# Editing a nanobody against a gammaproteobacterial phage protein

Target phage protein: MTREQIKEMMDAYLKAEMEILQGKSITFNGQSMTMENLSEIRKGREYWERRYSQSSTSSRKSPGYKLARF

Starting nanobody (VHH): QVQLVESGGALVQPGGSLRLSCAASGFTEGIYIMSWYRQAPGKEREWVAAILSIGSVTSYEDSVKGRFTISRDDARNTVYLQMNSLKPEDTAVYYCARIDLRSRTTDYYWGQGTQVTVSS

Folding the sequences together gives this model.
């Protein structure tokens, strides 16, 4: 996915989160979503925020233990 | 101390316009939602409009679409509600609210409200 596509996903989750926090029932990704689904929407937003942040850094196949930092 | 202060409420005739302001102070930075709610006498508080702190993402309750516009001025930490083509059913106390998106609570920060009365 391009950086622009990742940003589009992040923005879609931000809008969905905003709307259900106002008490709306929305259709998102073909599913009806309400306040009951807030946790799922927030997980999606956090995932795409991380993807967007990672797409701007050039981090690559450096040894994986660098990312684990144990 | 965090504070939201609404202003701009008034008595207007049907078809008139008003602009409400919500000045915010004392909040930490971050991604958040600013919203307008309203409450008519004897009724439950209802959502009117919302805007994200980043980008140009807005959303409106169906009965106000095309008549109301929410906007923000980040330099003044102020959110506006431009209300046009006002109707008697828009009569309410209008509240400004803030929700931080990095919080997992459902608690809102609320202002004290500003009265809008639409009457001939």
């Amino acid at each position: 996915m391009t950086r622009e596509q990742i940003k589009e996903m992040m923005d879609a989750y931000l809008k969905a989160e905003m709307e259900i926090l106002q008490g709306k029932s929305i259709t998102f990704n073909g599913q009806s979503m309400t306040m009951e689904n807030l946790s799922e929407i927030r997980k999606g937003r956090e995932y795409w925020e991380r993807r967007y942040s990672q797409s701007s850094t050039s981090s690559r196949k450096s040894p994986g233990y660098k990312l684990a930092r144990f | 101390q965090v504070q939201l202060v609404e202003s701009g409420g008034a008595l207007v005739q049907p078809g008139g316009s008003l602009r409400l302001s919500c000045a915010a102070s004392g909040f930490t930075e971050g991604i958040y939602i600013m919203s307008w709610y309203r409450q008519a006498p004897g009724k439950e508080r209802e959502w009117v409009a919302a805007i994200l702190s980043i980008g140009s993402v807005t959303s409106y309750e169906d009965s106000v679409k095309g008549r109301f516009t929410i906007s923000r001025d980040d330099a003044r930490n102020t959110v506006y509600l431009q209300m046009n083509s006002l109707k008697p059913e828009d009569t309410a106390v209008y509240y400004c609210a803030r929700i931080d998106l990095r919080s997992r609570t459902t608690d809102y920060y609320w202002g004290q409200g500003t009265q809008v009365t639409v009457s001939s």

The site is largely helical. Target Leu14, Met18 and Leu21 form a hydrophobic strip, initially met by binder Leu52, Ile33 and Ile99. Around it lie the target's Glu19, Gln22, Arg42, Arg45 and Glu46. Numbering is sequential along each chain and follows no antibody scheme.

All structures and binding changes described here are computed predictions, not experimental observations. Each variant is compared with its parent, the best design up to that point.

## T105Y

Thr105 in CDR3 only grazes target Arg42. With tyrosine there, predicted binding is essentially unchanged, and the parent is kept. The ring likewise just brushes Arg42, so its extra bulk appears to find no useful surface.

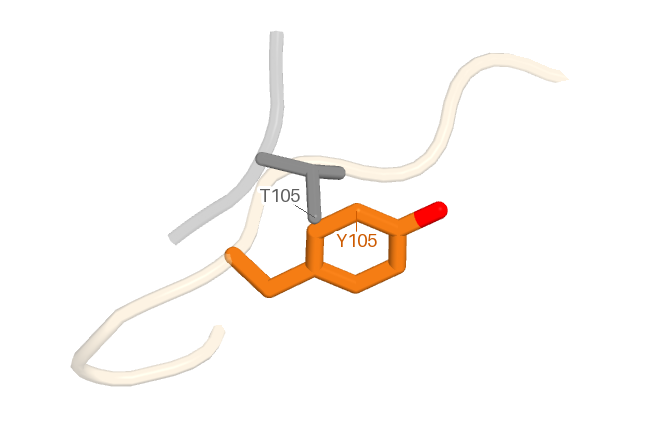
T105Y, with the old side chain in gray and the new in orange; target residues, blue in close-ups, are too distant to appear. These views use one predicted model apiece and draw its polar contacts as dashes; the text goes by what most predictions agree on, which may be fewer bonds.

## G55S+D107Y

Neither Gly55 in CDR2 nor Asp107 in CDR3 has a stable target contact. Predicted affinity increases, and this variant becomes the parent. Ser55 hydrogen-bonds to target Asp11, while Tyr107 finds no partner. The pose shifts, bringing binder Ile31 against target Met10 and Leu14. The new hydrogen bond is a plausible cause, although neither edit is tested alone.

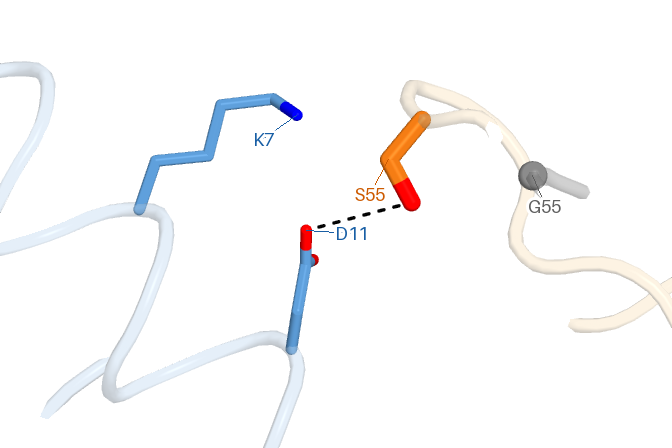
G55S beside target Lys7 and Asp11.

## V57R+T106E

Val57 in CDR2 rests against target Lys15, while Thr106 in CDR3 contacts target Leu21 and hydrogen-bonds to Arg42. The predicted effect is negative. No reliable pose emerges, so the new contacts are unknown. Arginine may be repelled by Lys15, and glutamate may suit the nonpolar Leu21 poorly.

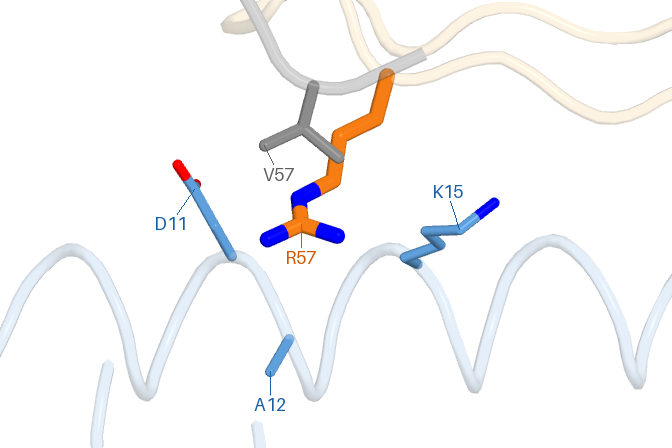
V57R with target Asp11, Ala12 and Lys15.

## S59G+S103R

Ser59 in CDR2 touches target Lys15 and hydrogen-bonds to Glu19; Ser103 in CDR3 hydrogen-bonds to target Glu46. The variant is predicted to bind more weakly. In a shifted pose, Gly59 scarcely reaches target Met18 and Arg103 has no lasting partner. Losing the bonds between hydroxyl and carboxylate groups probably contributes.

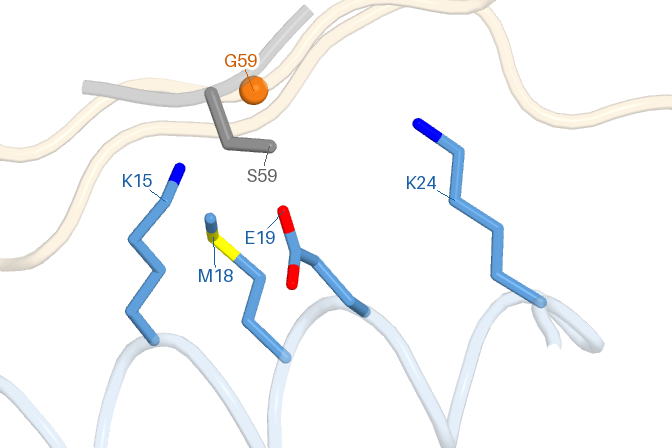
S59G, from S59G+S103R, with target Lys15, Met18, Glu19 and Lys24.

## S59G

This edit alone removes the Ser59 side chain that meets target Lys15 and Glu19. Predicted binding is reduced. Gly59 only skims target Lys15 and Met18, and the pose shifts, drawing binder Ile31 off target Met10 and Leu14. The edit is thus unfavorable by itself, likely because the bond to Glu19 helps position the binder.

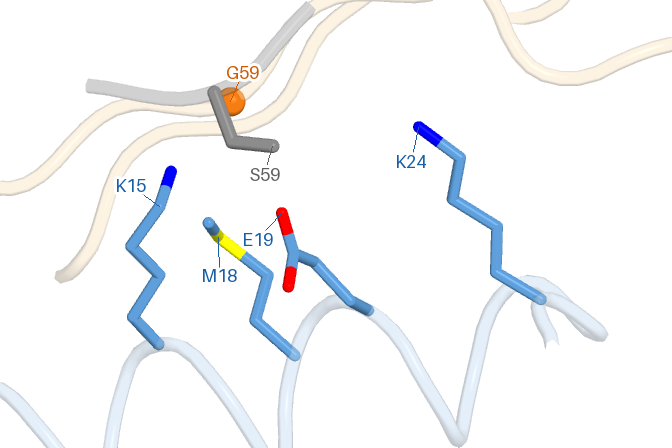
S59G alone, with target Lys15, Met18, Glu19 and Lys24.

## L52N+S103I

Leu52 in CDR2 lies against target Asp11 and Leu14, and binder Ser103 bonds to target Glu46. Predicted affinity decreases, and the binder cannot be placed with confidence. Asparagine offers Leu14 less nonpolar surface and isoleucine lacks a hydroxyl for Glu46, so either edit could be responsible.

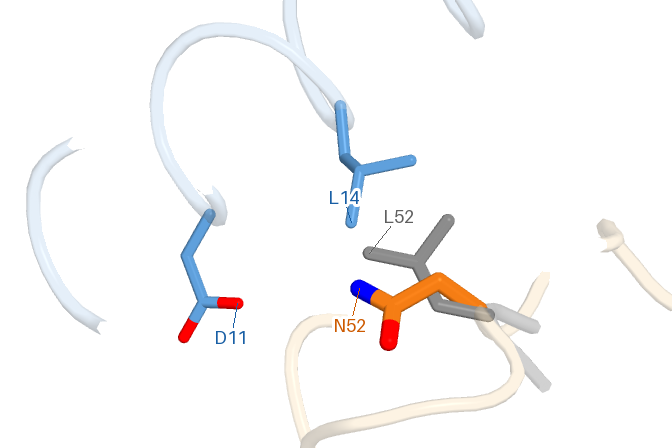
L52N near target Asp11 and Leu14.

## R102G+R104D

In the parent, CDR3 residues Arg102 and Arg104 form backbone hydrogen bonds to target Arg45 and Arg42, respectively. The variant is predicted to bind more tightly, and both edits carry forward. Gly102 and Asp104 retain those bonds, which need no particular side chain. The gain may come from reduced charge repulsion near the target's arginines, though the two contributions cannot be separated.

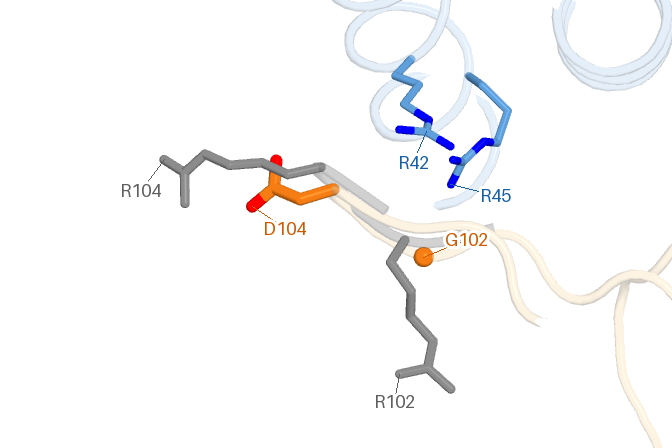
R102G+R104D with target Arg42 and Arg45.

## G30A+Y32S

Gly30 and Tyr32 in CDR1 make no persistent contact with the target. The predicted effect of replacing them is negative. Ala30 and Ser32 make none either, and packing elsewhere shows both gains and losses. The contacts do not explain this result.

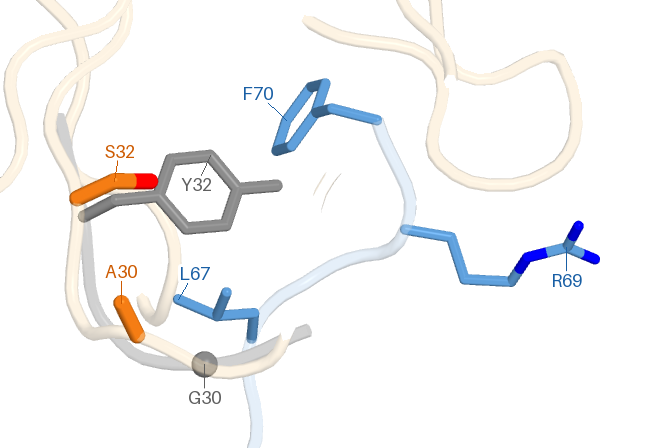
G30A+Y32S with target Leu67, Arg69 and Phe70.

## T105Y on the current parent

Binder Thr105 still makes only glancing contact with target Arg42. Predicted affinity stays about the same, and the edit is not retained. The Tyr105 backbone bonds to Arg42 while binder Asp104 loses its equivalent bond, suggesting an exchange with little net benefit.

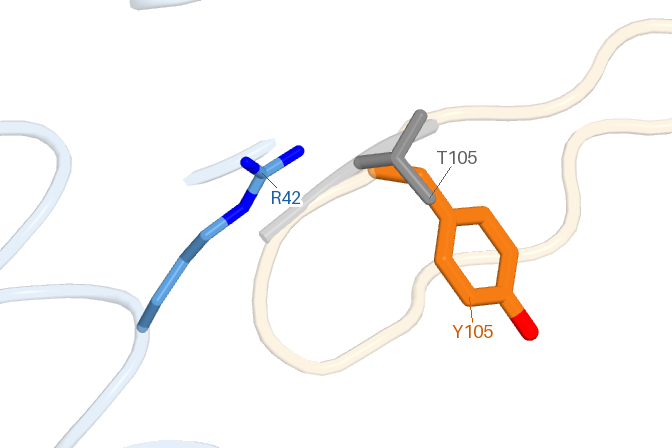
T105Y beside target Arg42.

## G30W+S55Q

Binder Gly30 has no regular partner, whereas Ser55 hydrogen-bonds to target Asp11. Predicted binding is greatly reduced, with no dependable pose. Glutamine may be too long to reproduce serine's bond, or tryptophan may distort CDR1 where glycine allowed flexibility.

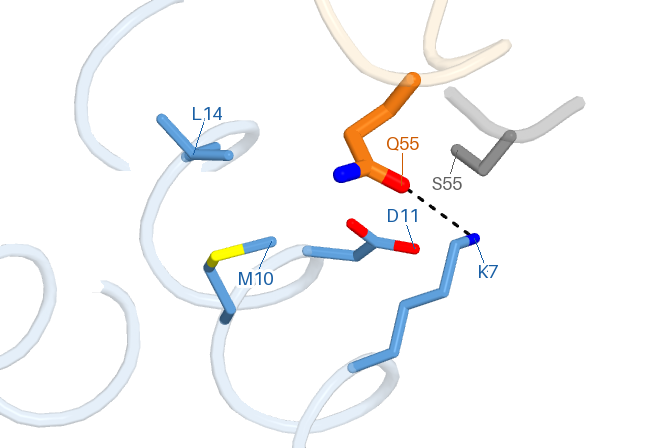
S55Q among target Lys7, Met10, Asp11 and Leu14.

## I54M+S59N

Ile54 in CDR2 sits against target Lys7 and Tyr52 and makes a backbone hydrogen bond to Lys7. Binder Ser59 touches target Lys15 and bonds to Glu19. Predicted affinity decreases sharply. The binding geometry is uncertain, but both replacements are longer and may disturb a close fit along CDR2.

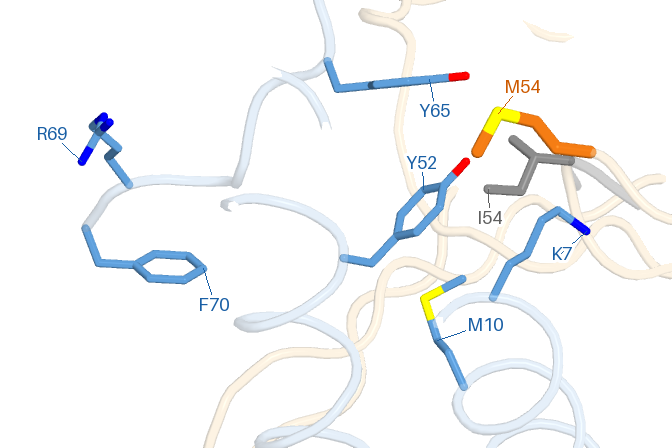
I54M with target Lys7, Met10, Tyr52, Tyr65, Arg69 and Phe70.

## E29L+S103W

Glu29 in CDR1 contacts target Arg69, and binder Ser103 bonds to target Glu46. The predicted effect is strongly negative. The binder adopts a different pose, in which Leu29 has no stable contact and Trp103 merely brushes target Arg42 and Arg69. Placing hydrophobic groups opposite charged partners may undermine the earlier arrangement.

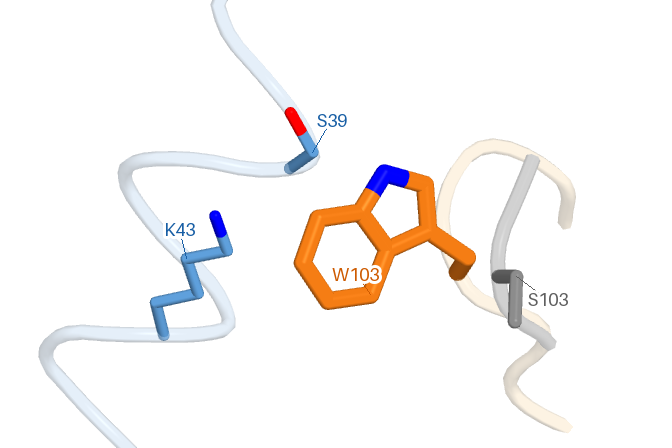
S103W with target Ser39 and Lys43, the parent being superimposed on the variant's pose.

## I33S+S55D

Ile33 in CDR1 covers target Met18, and binder Ser55 bonds to target Asp11. This variant is predicted to bind far more weakly and has no well-defined pose. Serine probably leaves Met18 less buried, while aspartate would put a negative charge beside Asp11.

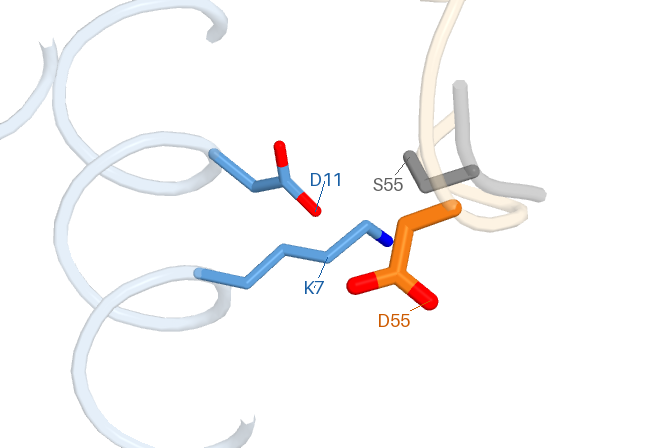
S55D with target Lys7 and Asp11, the variant being superimposed on the parent's pose.

## L101V+D104K

In CDR3, Leu101 rests on target Glu17 and Arg45, and the Asp104 backbone bonds to target Arg42. Predicted binding is reduced. Val101 and Lys104 preserve these contacts, so the cause may be the return of positive charge near Arg42, consistent with R102G+R104D. Looser packing by the shorter valine is also possible.

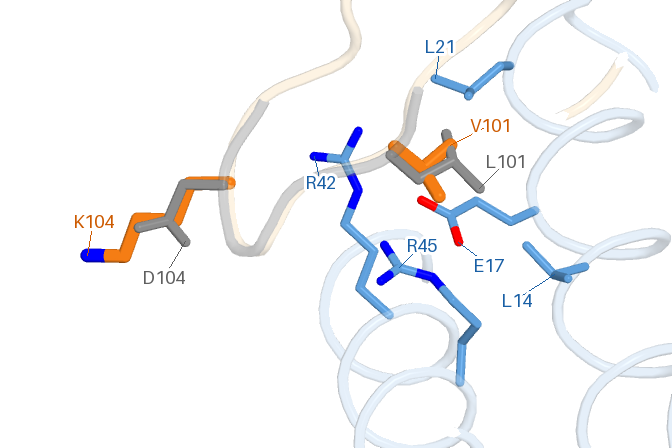
L101V+D104K with target Leu14, Glu17, Leu21, Arg42 and Arg45.

## I99L

Ile99 in CDR3 has no consistent target contact in the current parent. The predicted effect of leucine is positive, and the edit is kept. Leu99 reaches target Met18, while binder Ile31 gains contact with target Glu49 and binder Thr106 with target Leu21. Moving the branch point outward seems to fit the hydrophobic strip better at the same side-chain size.

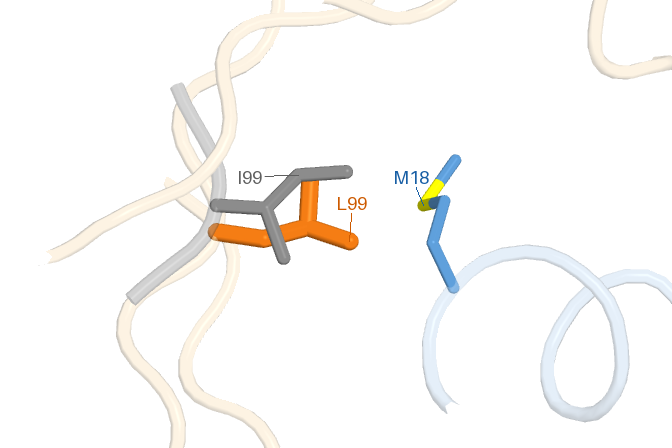
I99L beside target Met18.

## L52H+S103W

Binder Leu52 contacts target Asp11 and Leu14, and binder Ser103 bonds to target Glu46. Predicted affinity decreases substantially, and no trustworthy pose is found. The polar histidine ring may match Leu14 poorly, and tryptophan may be too bulky for serine's place.

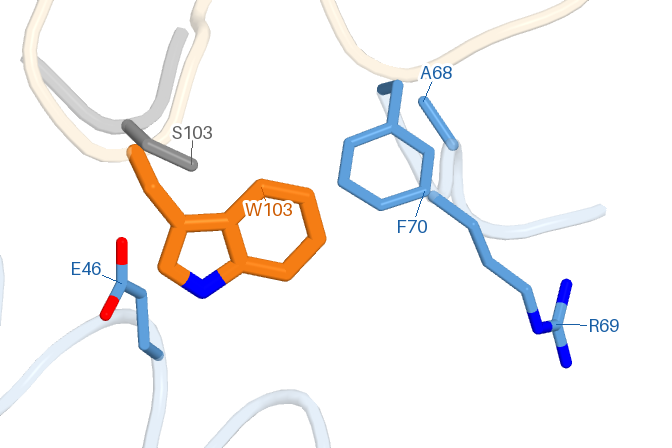
S103W with target Glu46, Ala68, Arg69 and Phe70.

## L52F+T106W

Aromatic rings replace binder Leu52, which meets target Asp11 and Leu14, and binder Thr106, which touches target Leu21 and bonds to Arg42. The variant is predicted to bind much more weakly. Its placement is unresolved, but crowding at either position or loss of the threonine hydroxyl could account for the result.

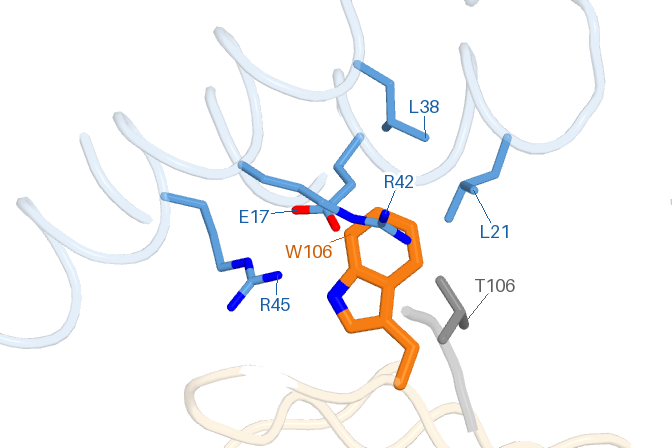
T106W with target Glu17, Leu21, Leu38, Arg42 and Arg45, the variant being superimposed on the parent's pose.

## G55S+I99L+R102G+R104D+D107Y

The best design overall combines these five edits: QVQLVESGGALVQPGGSLRLSCAASGFTEGIYIMSWYRQAPGKEREWVAAILSISSVTSYEDSVKGRFTISRDDARNTVYLQMNSLKPEDTAVYYCARLDLGSDTTYYYWGQGTQVTVSS

Its predicted binding is greatly improved over the starting nanobody, and its interface is modelled with moderate confidence.

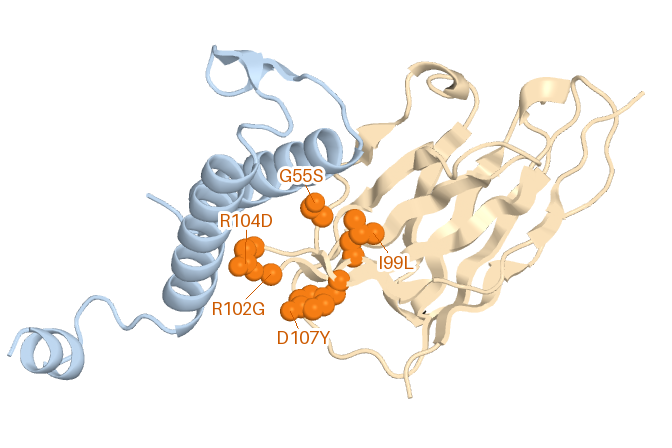
The final complex, with the target in pale blue, the binder in pale orange and the edited side chains as orange spheres.

## What the predictions favor

The predictions favor aliphatic side chains over the target's hydrophobic surface: binder Ile33 and Leu99 on target Met18, binder Ile31 and Leu52 on target Leu14, and binder Ile54 on target Met10 and Tyr52. Framework Tyr37 and Trp47 engage target Gln22, though neither is varied.

Around this core, small hydroxyl residues suit the charged partners. Binder Ser55, Ser59, Ser103 and Thr106 hydrogen-bond to target Asp11, Glu19, Glu46 and Arg42, respectively. The CDR3 backbone also bonds to target Arg42 and Arg45, with binder Leu101 packed alongside, and predicted affinity is higher in designs with Gly102 and Asp104.

The predictions disfavor glycine at binder position 59, positive charge at 102 and 104, polar replacements at 33 and 52, and bulkier groups in place of Leu52 or the small hydroxyl residues. Only the preferences for Ser59 over glycine and Leu99 over isoleucine rest on single edits; the others are inferred from paired ones.